# A nanobody at the helices and loops of a Levilactobacillus regulator

The target, a helix-turn-helix transcriptional regulator from Levilactobacillus (possibly one domain of it): MVRKGFPLNRDYVSKPGEILAESLAALGISPGELAHRTATSPDYVAAVLRGDAQITVAFAENLAGIIEMKPAFWLRLDKNYQYFRQHGREMPPHLKK

The starting binder, a 116-residue nanobody (VHH): EVQLVESGGGQVETGGSLRLSCQASGSYSSIVPMAWFRQRPGKEREFVATIFIRSGRATYGSSVKGRFTISRDNAKSTVYLQMNSLKPEDTAVYYCYANDQDGTSWGQGTQVTVSS

Predicted starting complex, target first:
């Protein structure tokens, strides 16, 4: 049996919104520009940055053309984060795929 | 997948200093942050510091802020943790961590022991 998950808080888990915000700042891309280039709304982008919205497959695919990360990276990061928000604990290893 | 190897642990007196190193090998992206965690005896792993490799922006846990400094040397694919003003409560196994596009990676850990 593997060990239980680590205690989490939002500052220590790799939050998709924080990584996205750092990437945008490094590239000089505003949230509004990101919404335009990913064919999403500014409200959706803001929600992703806050950690309040799930990252869709389409958004992750469009991000790959901008930030040079595979869509699977964003989707896995978001799946782990949303699991933590819902359950108050890290996703068990057998559910991480 | 990225592989992480920590080094630089050891024994030091209270008030002393150590520098930990974490060398990354394999594939990784410079936009992915790297981090240090530690596990004190009988405790759960806790966050120590993180650094965004491209920007160099760093964040620290409250118990180490002002005493520890995380930095990187991108030419060597290495992240460092400079630990100053060490206290007995800093005694722990220190782990390097990355969550890259190929998955989550932890190093094996390096022991730091701070004697009174």
């Amino acid at each position: 049996m593997v060990r239980k998950g680590f205690p989490l808080n939002r500052d220590y888990v790799s939050k998709p919104g924080e990584i996205l915000a750092e990437s945008l700042a490094a590239l000089g891309i505003s949230p509004g520009e990101l919404a335009h280039r990913t064919a999403t709304s500014p409200d959706y982008v803001a929600a992703v940055l806050r950690g309040d919205a799930q990252i869709t497959v389409a958004f992750a695919e469009n991000l790959a053309g901008i930030i040079e990360m595979k869509p699977a990276f964003w989707l896995r990061l978001d799946k782990n984060y949303q699991y933590f928000r819902q359950h108050g604990r890290e996703m068990p290893p057998h559910l991480k795929k | 997948e990225v592989q992480l190897v920590e080094s630089g642990g050891g024994q030091v007196e209270t008030g002393g200093s150590l520098r930990l190193s974490c060398q990354a090998s394999g594939s990784y992206s410079s936009i992915v942050p790297m981090a240090w965690f530690r596990q004190r005896p009988g405790k759960e792993r806790e966050f120590v510091a993180t650094i965004f490799i491209r920007s160099g922006r760093a964040t620290y846990g409250s118990s180490v802020k002002g005493r520890f400094t995380i930095s990187r040397d991108n030419a060597k694919s290495t992240v460092y943790l400079q630990m100053n003003s060490l206290k007995p409560e800093d005694t722990a196994v220190y782990y390097c961590y990355a969550n890259d596009q190929d998955g989550t990676s932890w190093g094996q850990g390096t022991q730091v022991t701070v004697s009174s």

Residues are numbered sequentially along each chain, not by an antibody scheme. The site included a helix carrying the target's E18, I19, E22, A25 and A26, a helix carrying F73, R76 and L77, and loops around Y12 and M69.

At the start, the binder's CDR2 lay along the first of those helices, with F52 against E18, I19 and E22, and R57 salt-bridged to both glutamates. CDR1 met the target's I19, M69 and F73, while CDR3 reached M69, K70 and R76. The framework residues F37 and F47 rested on the target's Y12.

All structures and effects here came from computation, and none was measured experimentally. Each step was compared with the parent sequence, meaning the best design up to that point.

## The three CDRs across the site

Step 1 compared R57S+D100Y with the parent sequence, and the computed outcome was negative for binding. The variant could not be placed reliably on the target. Serine has neither the reach nor the charge to replace the binder's R57 at the target's E18 and E22. D100 had hydrogen-bonded to the target's R76 through backbone, so the effect of tyrosine there was harder to read.

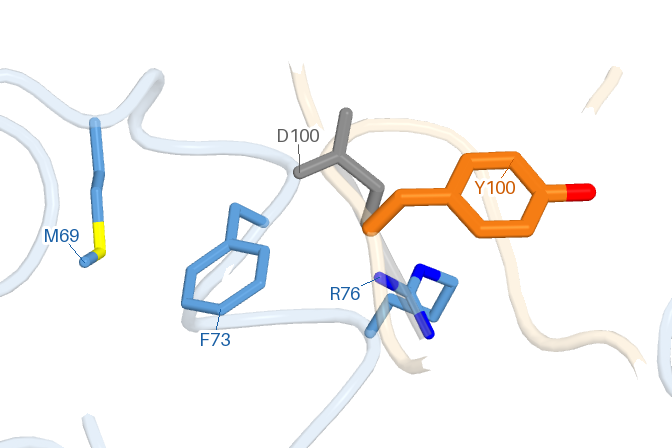
D100Y near the target's M69, F73 and R76, with the old side chain in gray, the new one in orange and target residues in blue. Here and below, any dashes link polar atoms that lie close in one sampled model; a bond that most other predictions lack is treated as absent in the text.

With V32L+F52H+D100Y+G103E in step 2, the binder's predicted hold loosened sharply, and no dependable complex emerged. V32 had lain against the target's F73, and G103 had only grazed R76. Histidine offered a smaller, more polar ring than F52 for covering the target's I19, a plausible cost, though any of the swaps could have contributed.

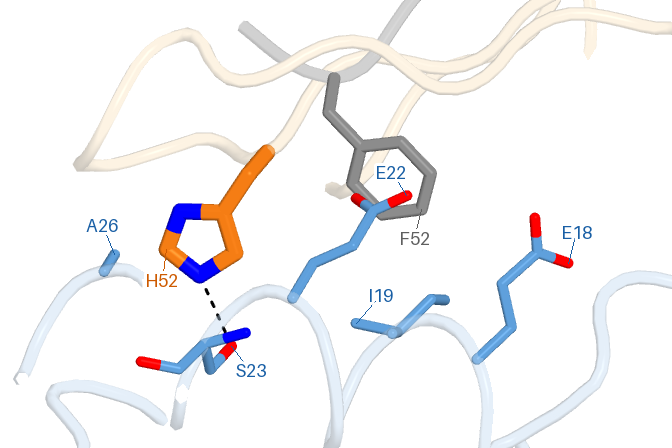
F52H beside the target's E18, I19 and E22.

In the S29K+S55P variant of step 3, the modelled hold was stronger. In CDR1, S29 had hardly reached the target's M69, whereas the longer lysine lay against it. In CDR2, proline gave up the S55 hydrogen bond to the target's E22, and F52 left I19, but the binder's R54 gained a salt bridge with E22 and contact with A25. Proline may have set the loop in a shape that suited R54. Both swaps entered the parent sequence.

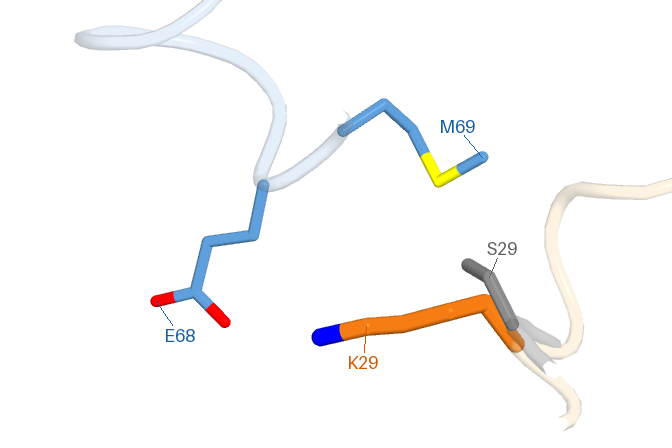
S29K next to the target's E68 and M69.

## CDR2 and the E22 helix

Step 4 tested R54K+G103Y, which computed as strongly negative for binding. The binding arrangement became uncertain. Lysine kept the charge of R54 but lacked the broad guanidinium group that had paired with the target's E22. Tyrosine added bulk at CDR3 position 103, where glycine had only skimmed the target's R76.

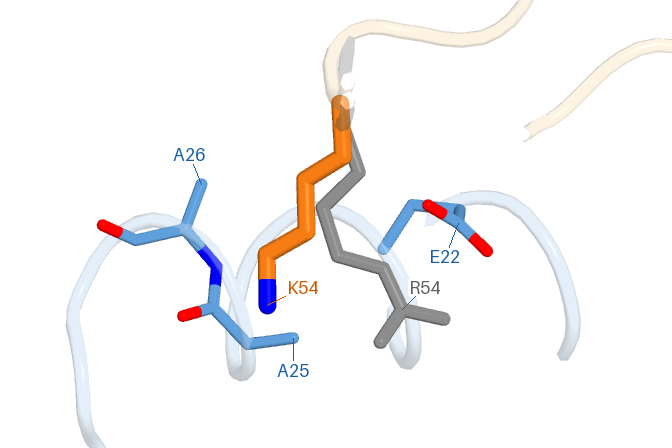
R54K, overlaid on the parent's pose, with the target's E22, A25 and A26.

With F52Y+G103E in step 5, the predicted hold loosened. Y52 stayed against the target's E22 and hydrogen-bonded to E18, and the binder's I53 picked up S23, but R57 lost its salt bridge to E18. The hydroxyl may have competed with arginine for that carboxylate. E103 remained as marginal to the target's R76 as glycine had been.

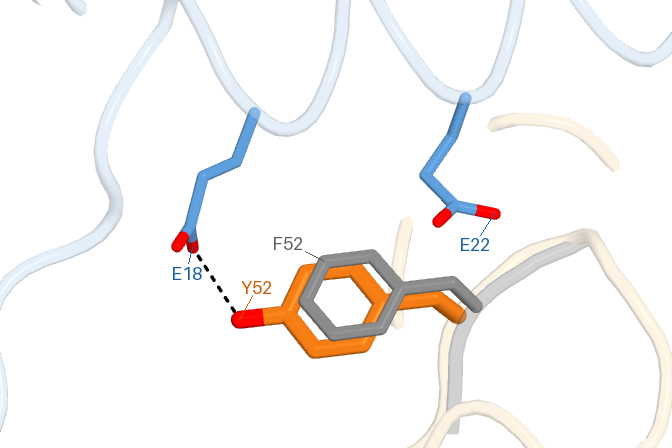
F52Y with the target's E18 and E22.

In the F52N+N99K variant of step 6, the modelled hold was far weaker, with no trustworthy placement. Asparagine removed the ring that had covered the target's E18 and E22. In CDR3, N99 had hydrogen-bonded to the target's R76 and touched L77, and a positive lysine was probably a poor neighbor for both.

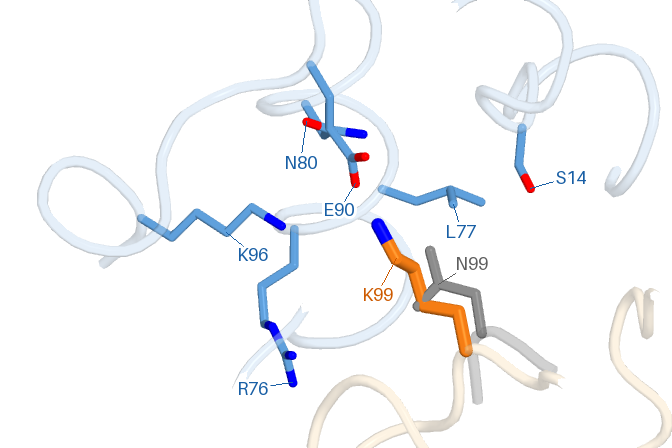
N99K among target residues including S14, R76 and L77.

Step 7 made the single swap R54I, and the computed outcome was strongly negative for binding. The model no longer settled on a clear complex. Isoleucine could offer nonpolar surface to the target's A25 but no salt bridge to E22, which suggested that this parent relied on its arginine.

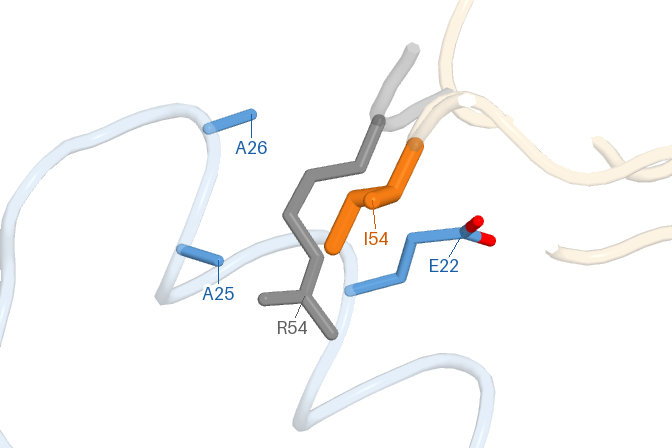
R54I facing the target's E22, A25 and A26.

With P33T+F52M+R54Q+G103S in step 8, the predicted hold loosened and the binder shifted. M52 lay against the target's I19 and E22 instead of E18 and E22, while neutral Q54 found no lasting partner. T33 only brushed I19, where proline had sat firmly, and S103 stayed at the fringe of R76. The binder's V32 gained I19, but K29 and I31 left M69, and Q101 stopped resting against K70. Those losses probably outweighed the gains.

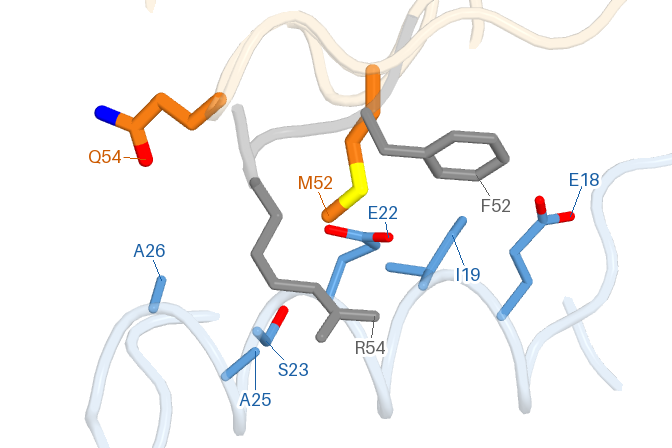
F52M and R54Q along the target helix from E18 to A26.

In the R54K variant of step 9, the modelled hold was far weaker, and the docking was again unreliable. This isolated one swap from step 4 and showed that it was enough to cause a large predicted loss. Positive charge alone did not replace R54 at the target's E22 and A25, so arginine's reach and hydrogen-bonding geometry probably mattered too.

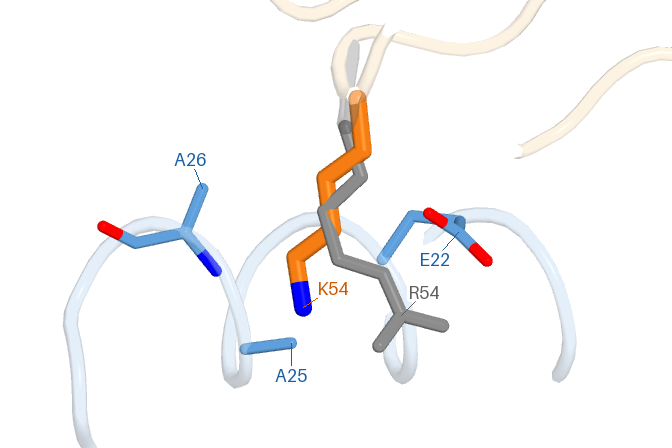
R54K superimposed on the parent's pose near the target's E22, A25 and A26.

Step 10 combined V32I+P33H+F52L+R57S, with a computed outcome that was strongly negative for binding. No credible arrangement remained to inspect. The CDR1 swaps enlarged residues that had fitted against the target's F73 and I19, while the CDR2 swaps removed both the ring and an arginine facing E18 and E22. The blame could not be divided.

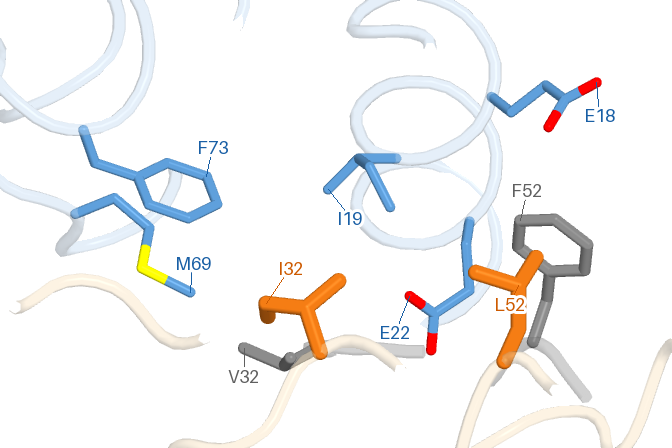
F52L and V32I with the target's E18, I19, E22, M69 and F73.

## CDR3 and its neighbors around R76

With R57S+N99L in step 11, the predicted hold loosened. S57 hardly reached the target's E22, and the salt bridges from that position were gone. L99 kept the contact with the target's L77 but could not make asparagine's hydrogen bond to R76. The binder's F52 regained I19 and I53 met S23, apparently too little to make up for the lost polar contacts.

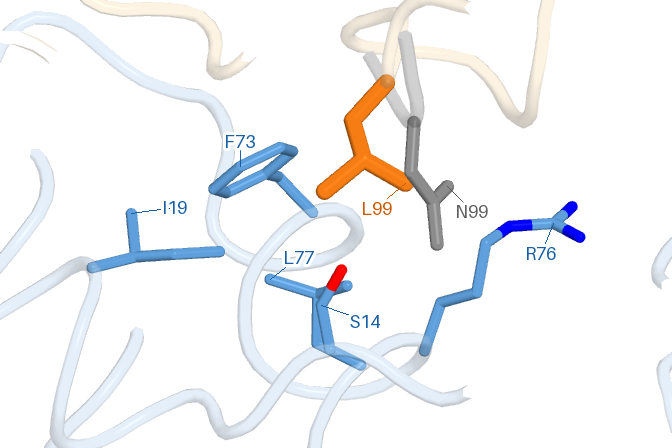
N99L near the target's F73, R76 and L77.

In the K29Y+F52V+D100F+G103V variant of step 12, the modelled hold was much weaker, and the binder's position was unresolved. K29 had lain against the target's M69, and valine was probably too short to cover E18 and E22 as F52 had. The other swaps put hydrophobic bulk into CDR3 near the target's charged R76, with effects that could not be separated.

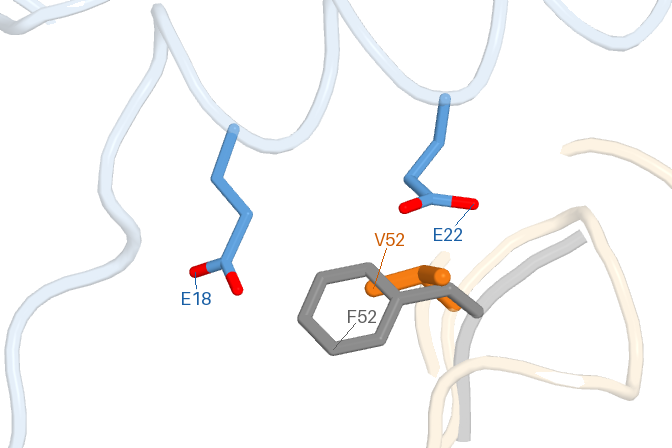
F52V, laid onto the parent's pose, beside the target's E18 and E22.

Step 13 tried G103D alone, and it computed as negative for binding. An acid near the target's R76 might have formed a salt bridge, but aspartate only grazed it, as glycine had. The binder's R54 gained a backbone hydrogen bond with E22 and N99 a hydrogen bond to S14, while K29 left M69. These contacts did not clearly explain the result, although the loop may have needed glycine's flexibility.

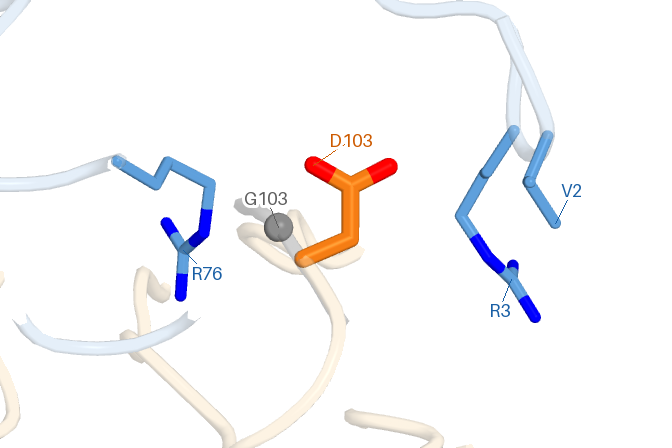
G103D with the target's V2, R3 and R76.

## CDR1 and CDR2, from Y12 to A26

With P33Q+R54G+P55R+N99L in step 14, the predicted hold tightened and the binder moved on the target. Q33 traded proline's contact with I19 for hydrogen bonds to the target's Y12 and S14. G54 gave up the salt bridge to E22, but R55 reached A25 and A26 from a position where proline had had no steady partner. L99 lost the hydrogen bond to R76 and nestled against F73 and L77, a natural setting for leucine.

Elsewhere, the binder's V32 gained I19 and M69, and Y97 hydrogen-bonded to S14. K29 and I31 left M69, and D100 lost its backbone hydrogen bond to R76. No swap could take sole credit, and all four passed into the parent sequence.

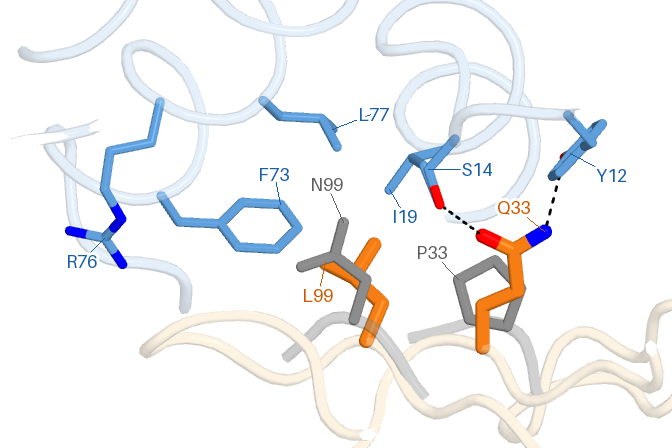
N99L and P33Q with the target's Y12, S14, I19, F73, R76 and L77.

In the Q33H+R55K+D102N+G103S variant of step 15, the modelled hold was far weaker, without a convincing complex. Histidine may not have reproduced the hydrogen bonds from Q33 to the target's Y12 and S14, and lysine offered less surface than R55 to A25 and A26. D102N removed the charge that had paired with the target's K70, while G103S altered the loop near R76.

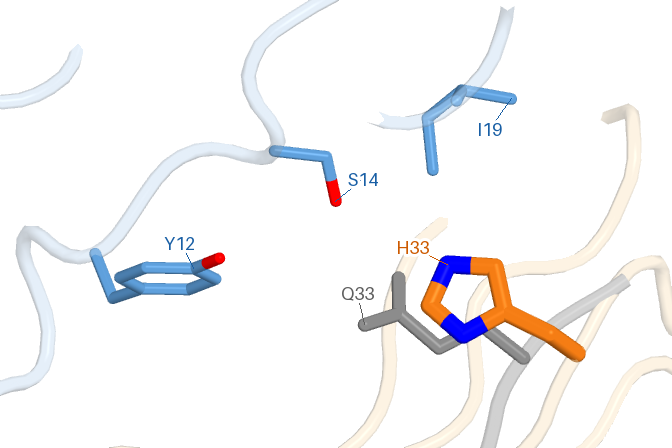
Q33H near the target's Y12, S14 and I19.

Step 16 introduced R55S+R57N+L99Q+D102L, which computed as strongly negative for binding and left the docking in doubt. It removed the arginines covering the target helix from E18 to A26, put a polar amide where leucine had met F73 and L77, and took away the acid facing K70. Each was a plausible chemical mismatch.

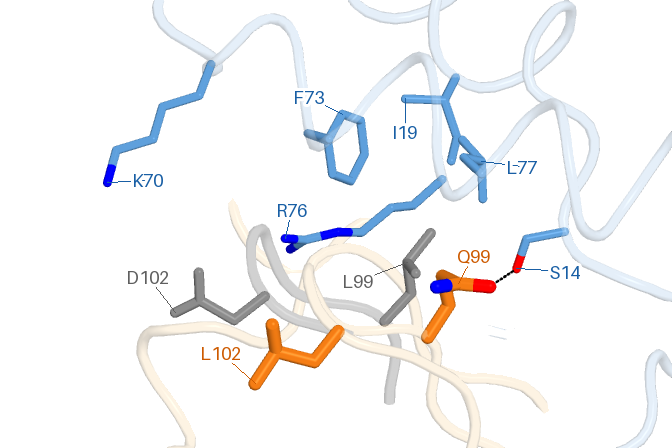
L99Q and D102L near the target's K70, F73, R76 and L77.

With Q33G+R55K in step 17, the predicted hold loosened greatly, and the binder had no well-defined position. Glycine had no side chain to hydrogen-bond with the target's Y12 and S14, and lysine again replaced the arginine over A25 and A26. As in step 15, both positions changed together, so their contributions stayed entangled.

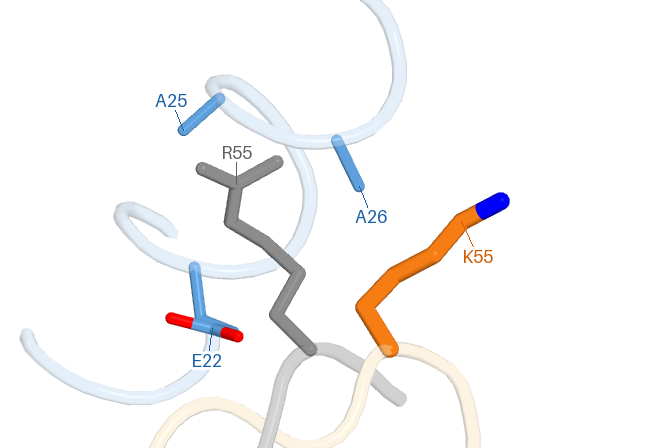
R55K opposite the target's E22, A25 and A26.

In the G54I variant of step 18, the modelled hold was stronger, and the swap was kept. Glycine had made no lasting contact, whereas isoleucine lay against the target's E22 and A26. The same residue had fared badly in step 7, but there it displaced a salt-bridging arginine. Here it filled a vacancy, and the neighboring R55 supplied a salt bridge to E22, which probably explains the difference.

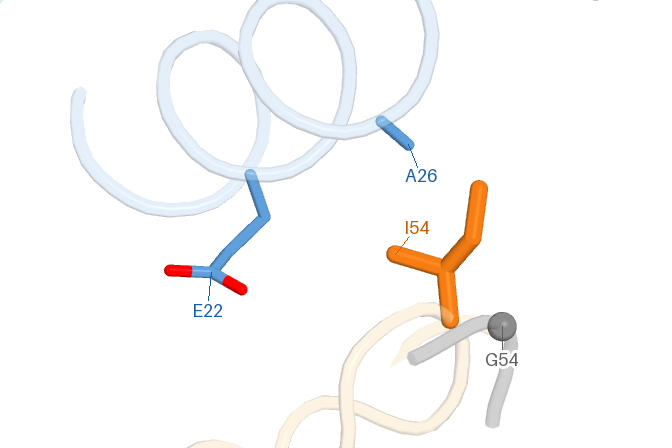
G54I with the target's E22 and A26.

## The whole interface

The best design came from step 18 and carried S29K+P33Q+R54I+S55R+N99L relative to the start. It was predicted to bind far better than the starting nanobody, with a confidently modelled interface.

Its sequence: EVQLVESGGGQVETGGSLRLSCQASGSYKSIVQMAWFRQRPGKEREFVATIFIIRGRATYGSSVKGRFTISRDNAKSTVYLQMNSLKPEDTAVYYCYALDQDGTSWGQGTQVTVSS

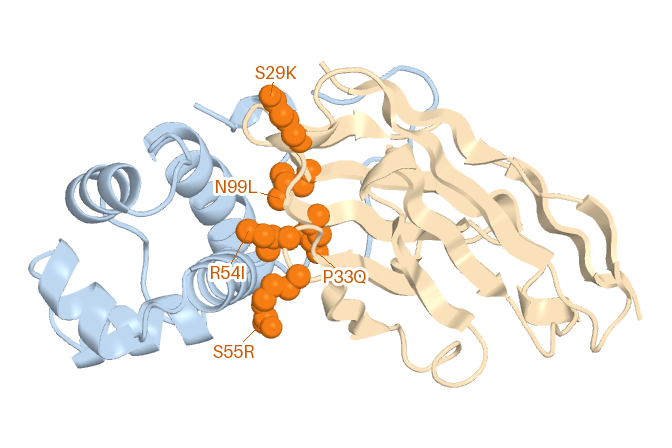
The final complex, with the target in pale blue, the binder in pale orange and side chains that differ from the start as orange spheres.

Along the target's E18 to A26 helix, the predictions favored arginines backed by nonpolar contact: the binder's R57 at E18 and E22, R55 at E22, A25 and A26, and F52 and I54 against the helix. Every variant replacing F52 or R57 fared worse, though always with other swaps present. Isoleucine at 54 was favored only in the later background that included R55.

Elsewhere, the favored design matched hydrophobic side chains to hydrophobic patches, with V32 on the target's I19, M69 and F73, and L99 on F73 and L77. It used polar side chains for hydrogen bonds, with Q33 at Y12 and S14, Y97 at S14, and Q101 at the backbone of E68 and K70. The framework aromatics F37, F47 and W106 covered the target's loop around F6, R10 and Y12, although the binder's E46 sat close to the like-charged D11.

The predictions argued against treating lysine as a stand-in for arginine at E22, removing an arginine from CDR2 without supplying another, and replacing G103, where even an acid near the target's R76 did not help.